User: My target is an RlpA-like double-psi beta-barrel domain-containing protein from Hymenoscyphus, possibly just one domain of it.

Target: MQFPECILATLALSLPLASAFSGKATFYEPNGLGSCGQQLTADSGTVALSRSHDGNCGRTVRVNLNGRSVTAKVADACSGCVSDGIDLTKSKFLELGGNTGTASLSVSWDFV

Starting nanobody: QVQLVETGGGSVQAGDSLTLSCAASERTDSIDAMGWYRQVPGKEREPVAALSWRWGITNYADSVEGRFTISRDNAKNTMYLRMSSLKPEDTAVYYCAAAEHKDGSNGVQYWGQGTQVTVSS

Predicted structure:
Amino acid sequence: MQFPECILATLALSLPLASAFSGKATFYEPNGLGSCGQQLTADSGTVALSRSHDGNCGRTVRVNLNGRSVTAKVADACSGCVSDGIDLTKSKFLELGGNTGTASLSVSWDFV
Amino acid sequence: QVQLVETGGGSVQAGDSLTLSCAASERTDSIDAMGWYRQVPGKEREPVAALSWRWGITNYADSVEGRFTISRDNAKNTMYLRMSSLKPEDTAVYYCAAAEHKDGSNGVQYWGQGTQVTVSS
Repeated sequence: MQFPECILATLALSLPLASAFSGKATFYEPNGLGSCGQQLTADSGTVALSRSHDGNCGRTVRVNLNGRSVTAKVADACSGCVSDGIDLTKSKFLELGGNTGTASLSVSWDFV
Repeated sequence: QVQLVETGGGSVQAGDSLTLSCAASERTDSIDAMGWYRQVPGKEREPVAALSWRWGITNYADSVEGRFTISRDNAKNTMYLRMSSLKPEDTAVYYCAAAEHKDGSNGVQYWGQGTQVTVSS
């Protein structure tokens, strides 16, 4: 008489893949009140997110391109950004490797 | 397009309170933030306090934090600045500002005409 083997159900927790957002990064030169209620300049080190990312004022994003990485604080909304597109203050766009003749960069980014 | 009308300025004594109001002329679904700036003659306008219209996040200049409170009444399209413990250094023309974000634009600014606040020692 064989006892049924106790089958230890291995719970394989599939960890979700870390999902960075992928989108276009553009630049702008704010000089005034941003959507999060902060006075902004082109050197504020901030980012505007699309309307699909509303409610993230004050959070920090990390933006990556070709081995370069910059951080920026969410301080504005980008009414023209599509989905995961972002609009960086000019200083951060340059730091990432853009220039004023670059229309956009294809980046990955996520909240940190 | 959007017109801003400030009211509530005047002359008060040091330590007094005063409340400013800023009414917007119409509903503004594209206005994301409103704020107060002030200007002393011979100096540039400086930010005083601001409110994210959509999210209710407030920001204050260091010189007014703890003394001034910004708030809104959404039904009236009106922003308020409650100023407490006023000092002579708060004497300025106070301007209401609004930031409109539309058509891919970030930060078309509208300004009121200003209201004088004078604080005597």

How does the nanobody sit?

Advisor: It centers on the target's Leu33 to Gln39 stretch, using all three CDRs and some framework. With each chain numbered sequentially, binder Asp32 and Arg54 form salt bridges with target Arg51 and Asp54, respectively, while CDR3 reaches target Asp76 and Ser79. All structures here, and all verdicts on whether binding rises, falls or holds, are computed rather than measured.

User: What does G104L do in CDR3?

Advisor: It is predicted to destabilize the complex severely. Gly104's backbone hydrogen-bonds to target Ser79, whereas the variant has no reliable pose. Leucine may not suit the loop as it is arranged here.

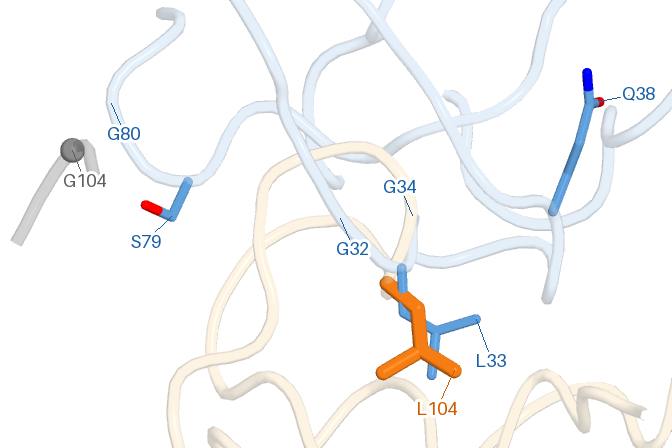
G104L laid onto the earlier design's pose, with the old side chain gray, the new one orange, and target residues including Ser79 and Gly80 blue. Throughout, dashed lines are the polar contacts of just the one model drawn; a bond that most other predictions lack is treated as absent in the text.

User: And A33H in CDR1?

Advisor: A large destabilization is predicted. Ala33 nestles against target Leu33 and Ser35, probably leaving too little room for a ring, and the binding mode becomes uncertain.

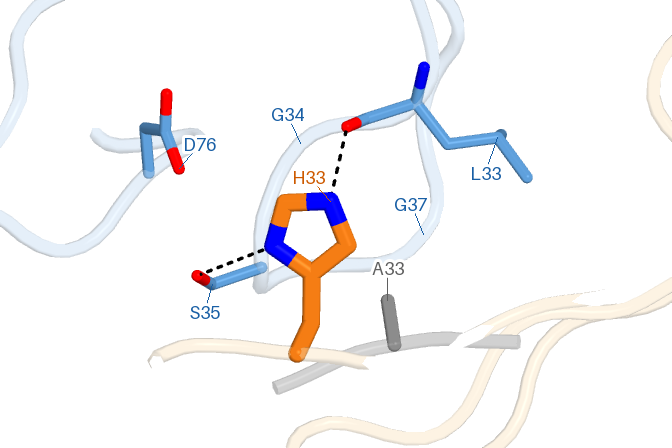
A33H with target Leu33 and Ser35.

User: What about A99Q in CDR3?

Advisor: This is predicted to stabilize the complex and becomes the current lead. Alanine only touches target Leu33. Glutamine also packs against target Gly34 and hydrogen-bonds to Leu33's backbone and to Ser35, so its longer, polar side chain probably helps here.

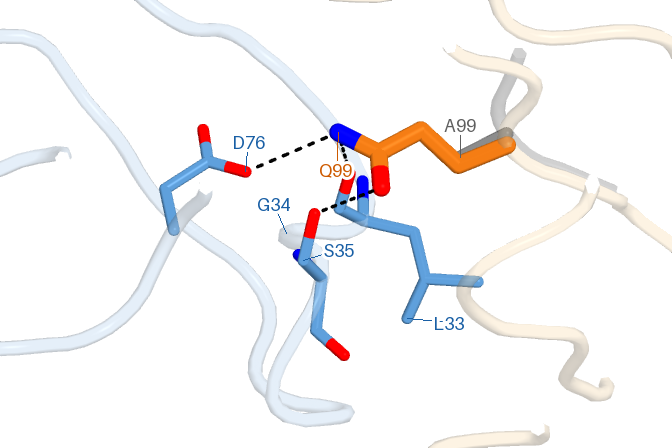
A99Q with target Leu33, Gly34 and Ser35.

User: V108T, also in CDR3?

Advisor: The mutation is predicted to destabilize this complex. Neither side chain steadily touches the target, but binder Ala33 loses its packing on target Ser35, and binder Asn106 on target Tyr28, suggesting an indirect effect.

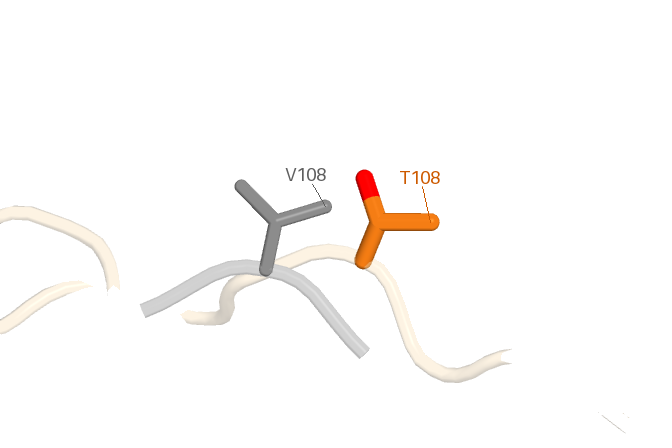
V108T, with no target residue close enough to draw.

User: How does S105D fare?

Advisor: Predicted stability is essentially unchanged, so the current lead stays. Ser105 has no steady contact, and aspartate's new hydrogen bond to target Ser79 uses its backbone rather than its charge.

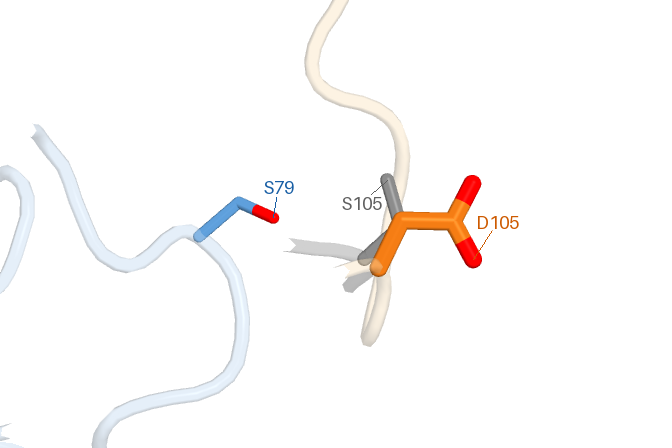
S105D with target Ser79.

User: Suppose we combine M34V/N59M/Q99A/Q109E?

Advisor: The combination is predicted to be strongly destabilizing, with no dependable pose. In the lead, Met34 merely grazes the target, but Asn59, Gln99 and Gln109 hydrogen-bond to its backbone at Gly37, Leu33 or Ser35. Replacing those donors may be costly, though no single mutation can be blamed.

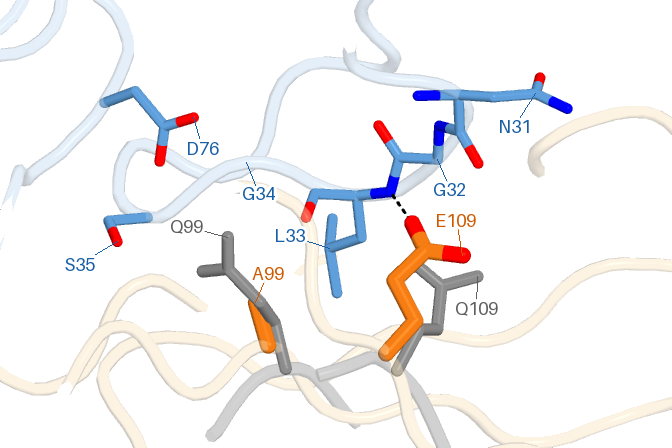
Q99A/Q109E with target Gly32, Leu33 and Ser35.

User: What about Q99P/K102L/G104V/G107W?

Advisor: Together they are predicted to stabilize the complex, making this the current lead. Pro99 gives up glutamine's hydrogen bonds but still packs against target Leu33. The other positions previously made little or no contact. Now Leu102 forms a backbone hydrogen bond with target Gly80, Val104 rests on target Thr26, and Trp107 covers target Tyr28, Pro30, Asn31 and Gly32. This variant alone cannot divide the credit.

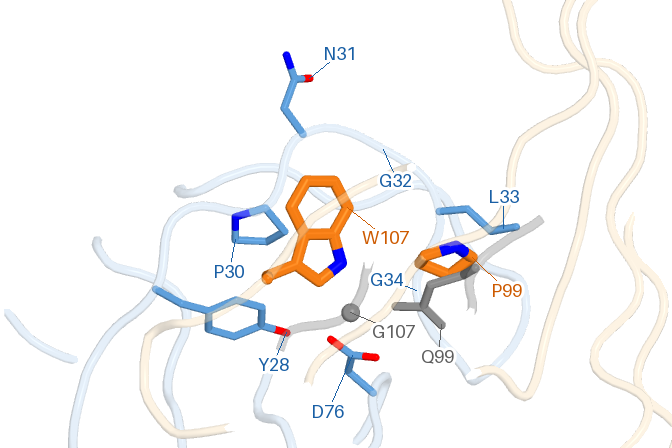
Q99P/G107W with target Tyr28, Pro30 and Leu33.

User: And W107S on that lead?

Advisor: It is predicted to destabilize the complex greatly. Of tryptophan's partners on the target, serine keeps only Tyr28. Since nothing else is mutated, the broad ring's coverage of this patch appears to be a major support.

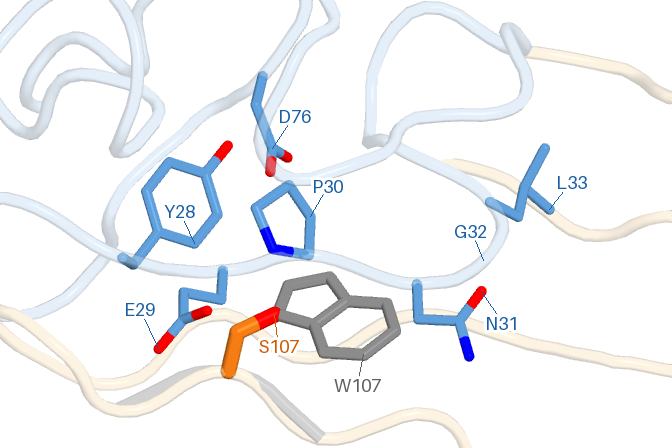
W107S with target Tyr28, Pro30, Asn31 and Gly32.

User: S105F?

Advisor: The prediction is a less stable complex. Ser105 now hydrogen-bonds to target Phe27's backbone and, through its own backbone, to target Asp87. Phenylalanine lacks the hydroxyl and finds no steady contact to compensate.

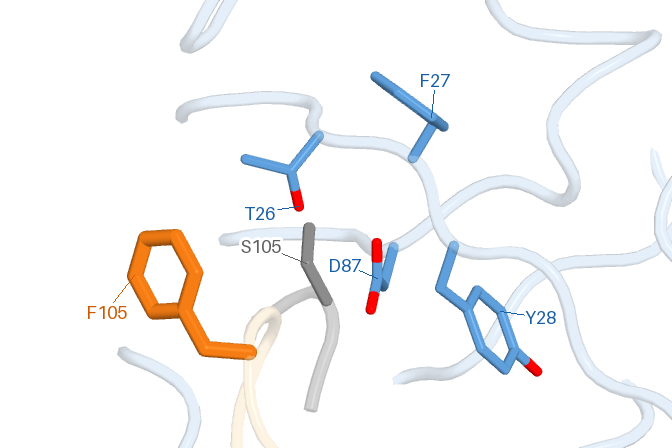
S105F with target Phe27 and Asp87.

User: What happens with D103G/V104G/N106G/W107G?

Advisor: Predicted stability drops sharply. Gly103 and Gly104 make backbone hydrogen bonds to target Ala77 and Asp87, and position 106 still has no steady contact. However, the packing from Val104 and Trp107 disappears, as does binder His101's hydrogen bond to target Asp76. So much glycine may also loosen the loop.

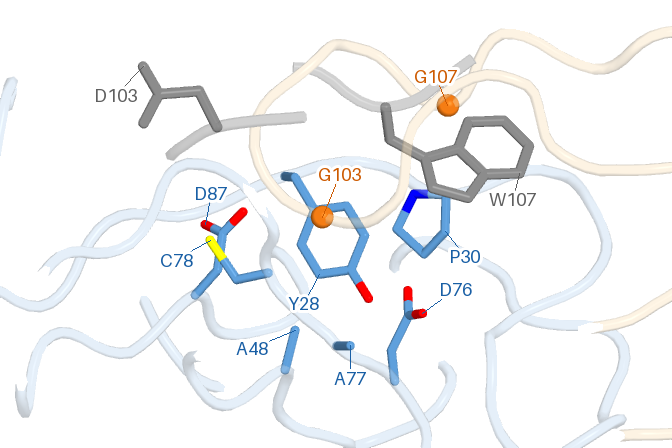
W107G/D103G with target Tyr28, Pro30 and Ala77.

User: How about H101W?

Advisor: It is predicted to destabilize the complex. His101 hydrogen-bonds to target Asp76 and Asp87, and its backbone pairs with target Ser79. Tryptophan packs more widely and bonds to target Ala77's backbone, but loses those hydrogen bonds. This acidic site seems to prefer a compact, polar ring.

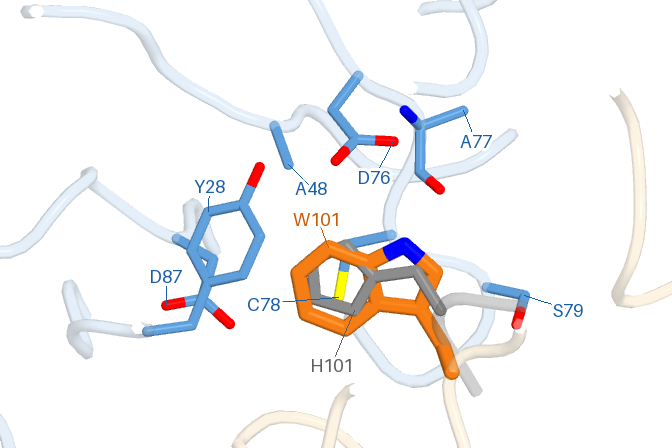
H101W with target Asp76, Ala77 and Asp87.

User: And S52N/D103E/S105T/W107R?

Advisor: This variant is predicted to be far less stable. Asn52 keeps serine's hydrogen bond to target Ser35 but stops packing on Cys36, while position 103 remains marginal. Thr105 loses serine's hydrogen bonds, and Arg107 retains only target Tyr28. Several losses probably add up.

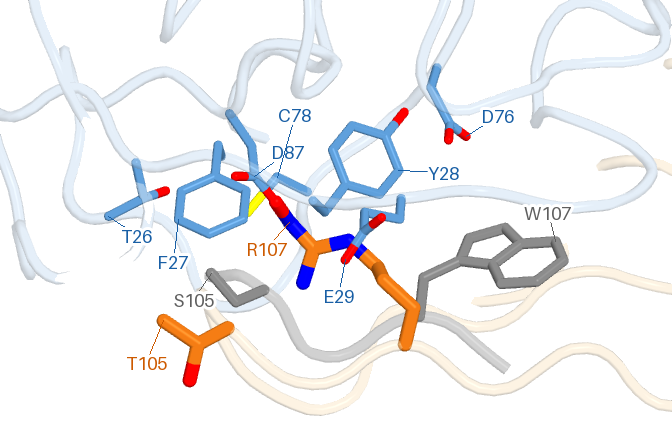
W107R/S105T with target Phe27, Tyr28 and Asp87.

User: What about A33E/A50P/S52R/I57L, across CDR1 and CDR2?

Advisor: Heavy destabilization is predicted, and the nanobody cannot be placed with confidence. The original residues fit against target Leu33, Ser35, Cys36, Gly37 and Cys57. Longer, charged side chains might crowd that surface, and proline could distort the binder's strand.

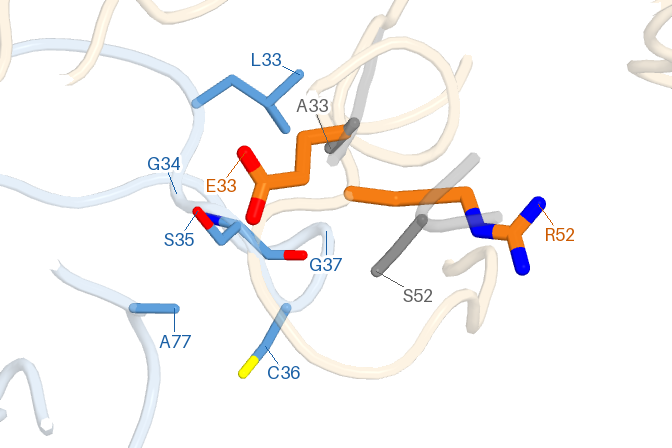
S52R/A33E laid onto the earlier design's pose, with target Leu33, Ser35 and Cys36.

User: S30Y/A33L/R54G/S105V?

Advisor: These are predicted to destabilize the complex substantially, leaving its geometry unclear. Ser30 is peripheral, but the other mutations enlarge the snug Ala33, remove Arg54's salt bridge to target Asp54 and take away Ser105's hydroxyl. Any of them could contribute.

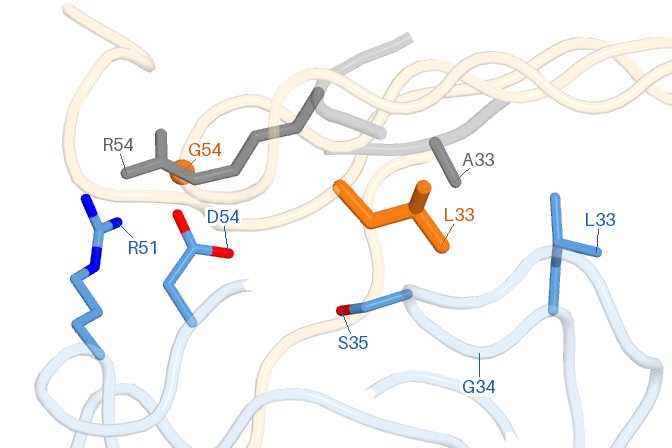
A33L/R54G with target Leu33, Ser35, Arg51 and Asp54.

User: And S30E/S52L/W55H/D103Y?

Advisor: A major loss of stability is predicted, without a trustworthy pose. Ser30 and Asp103 only brush the target. Leucine lacks Ser52's hydrogen-bonding side chain, and histidine may not match Trp55's coverage of target Ser35, Asp54, Gly55 and Cys57.

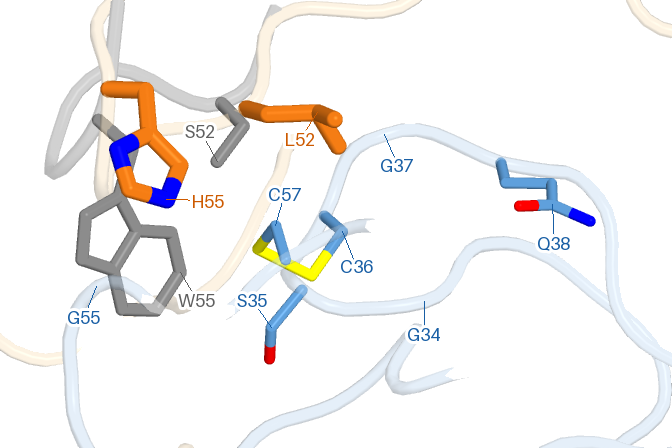
W55H/S52L laid onto the earlier design's pose, with target Ser35, Gly55 and Cys57.

User: What does V108T do on the current lead?

Advisor: Here it is predicted to stabilize the complex, and it is carried forward. Position 108 still has no steady target contact. Binder His101 gains packing on target Asp76, while binder Tyr37 loses a hydrogen bond to target Leu33 and binder Gln109 loses packing on target Gly32. These shifts don't clearly explain the reversal, which may depend on the altered CDR3.

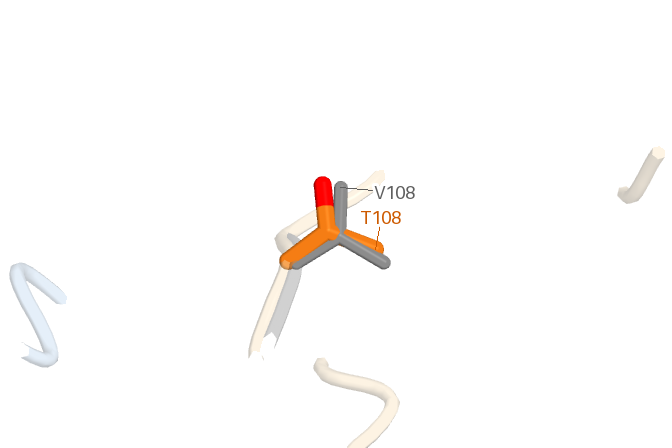
V108T, with no target residue near enough to show.

User: R54Y/N59H/W107V/Q109V?

Advisor: The set is predicted to be highly destabilizing, and no convincing pose emerges. It replaces the salt-bridging Arg54, the broad Trp107 ring, and the Asn59 and Gln109 amides that bond to target backbone. Their separate effects are unknown.

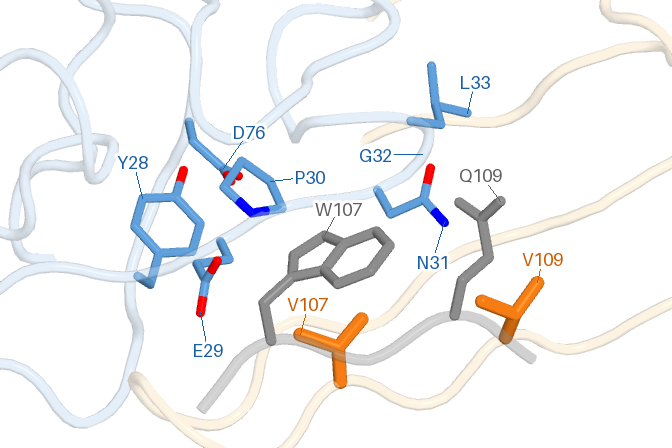
W107V/Q109V with target Tyr28, Pro30 and Leu33.

User: And A33V/S52N/R54A/W107R?

Advisor: This is predicted to destabilize the complex. Val33 adds packing on target Leu33, and Arg107 forms a salt bridge with target Asp76. Those gains apparently fail to offset the loss of tryptophan's packing, Ser52's contact with target Cys36, and the salt bridges from binder Arg54 and Asp32.

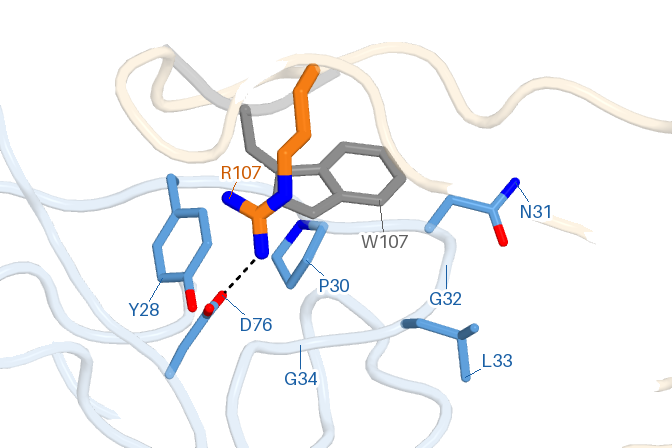
W107R with target Tyr28, Pro30 and Asp76.

User: Which design comes out best overall?

Advisor: The one carrying A99P/K102L/G104V/G107W/V108T relative to the start. Its complex is predicted to be far more stable, with a confidently modelled interface.

Final design: QVQLVETGGGSVQAGDSLTLSCAASERTDSIDAMGWYRQVPGKEREPVAALSWRWGITNYADSVEGRFTISRDNAKNTMYLRMSSLKPEDTAVYYCAAPEHLDVSNWTQYWGQGTQVTVSS

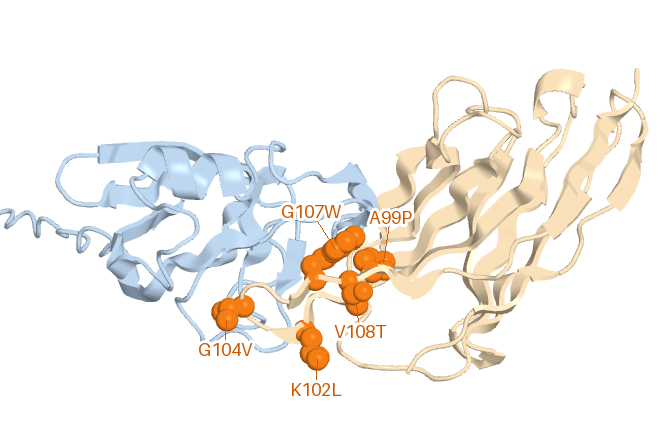
The whole final complex, target pale blue and binder pale orange, with side chains that differ from the start as orange spheres.

User: So what does this target want from a binder?

Advisor: The predictions favor three CDR3 features, each supported by a single mutation: a broad aromatic Trp107 over target Tyr28 and Pro30 to Gly32, a polar His101 between target Asp76 and Asp87, and a small, hydrogen-bonding Ser105 by target Phe27. Pro99, Leu102 and Val104 are supported only as part of a group, and Thr108 only in that setting.

Along target Leu33 to Gly37, they favor a small residue at binder position 33. Evidence is less direct for keeping Ser52, Asn59 and Gln109 as hydrogen-bond donors to target backbone, Trp55 for packing, and Asp32 and Arg54 for salt bridges.

They weigh against shrinking Trp107, filling CDR3 with glycine, and placing large aromatics at binder positions 101 and 105 or a ring at 33.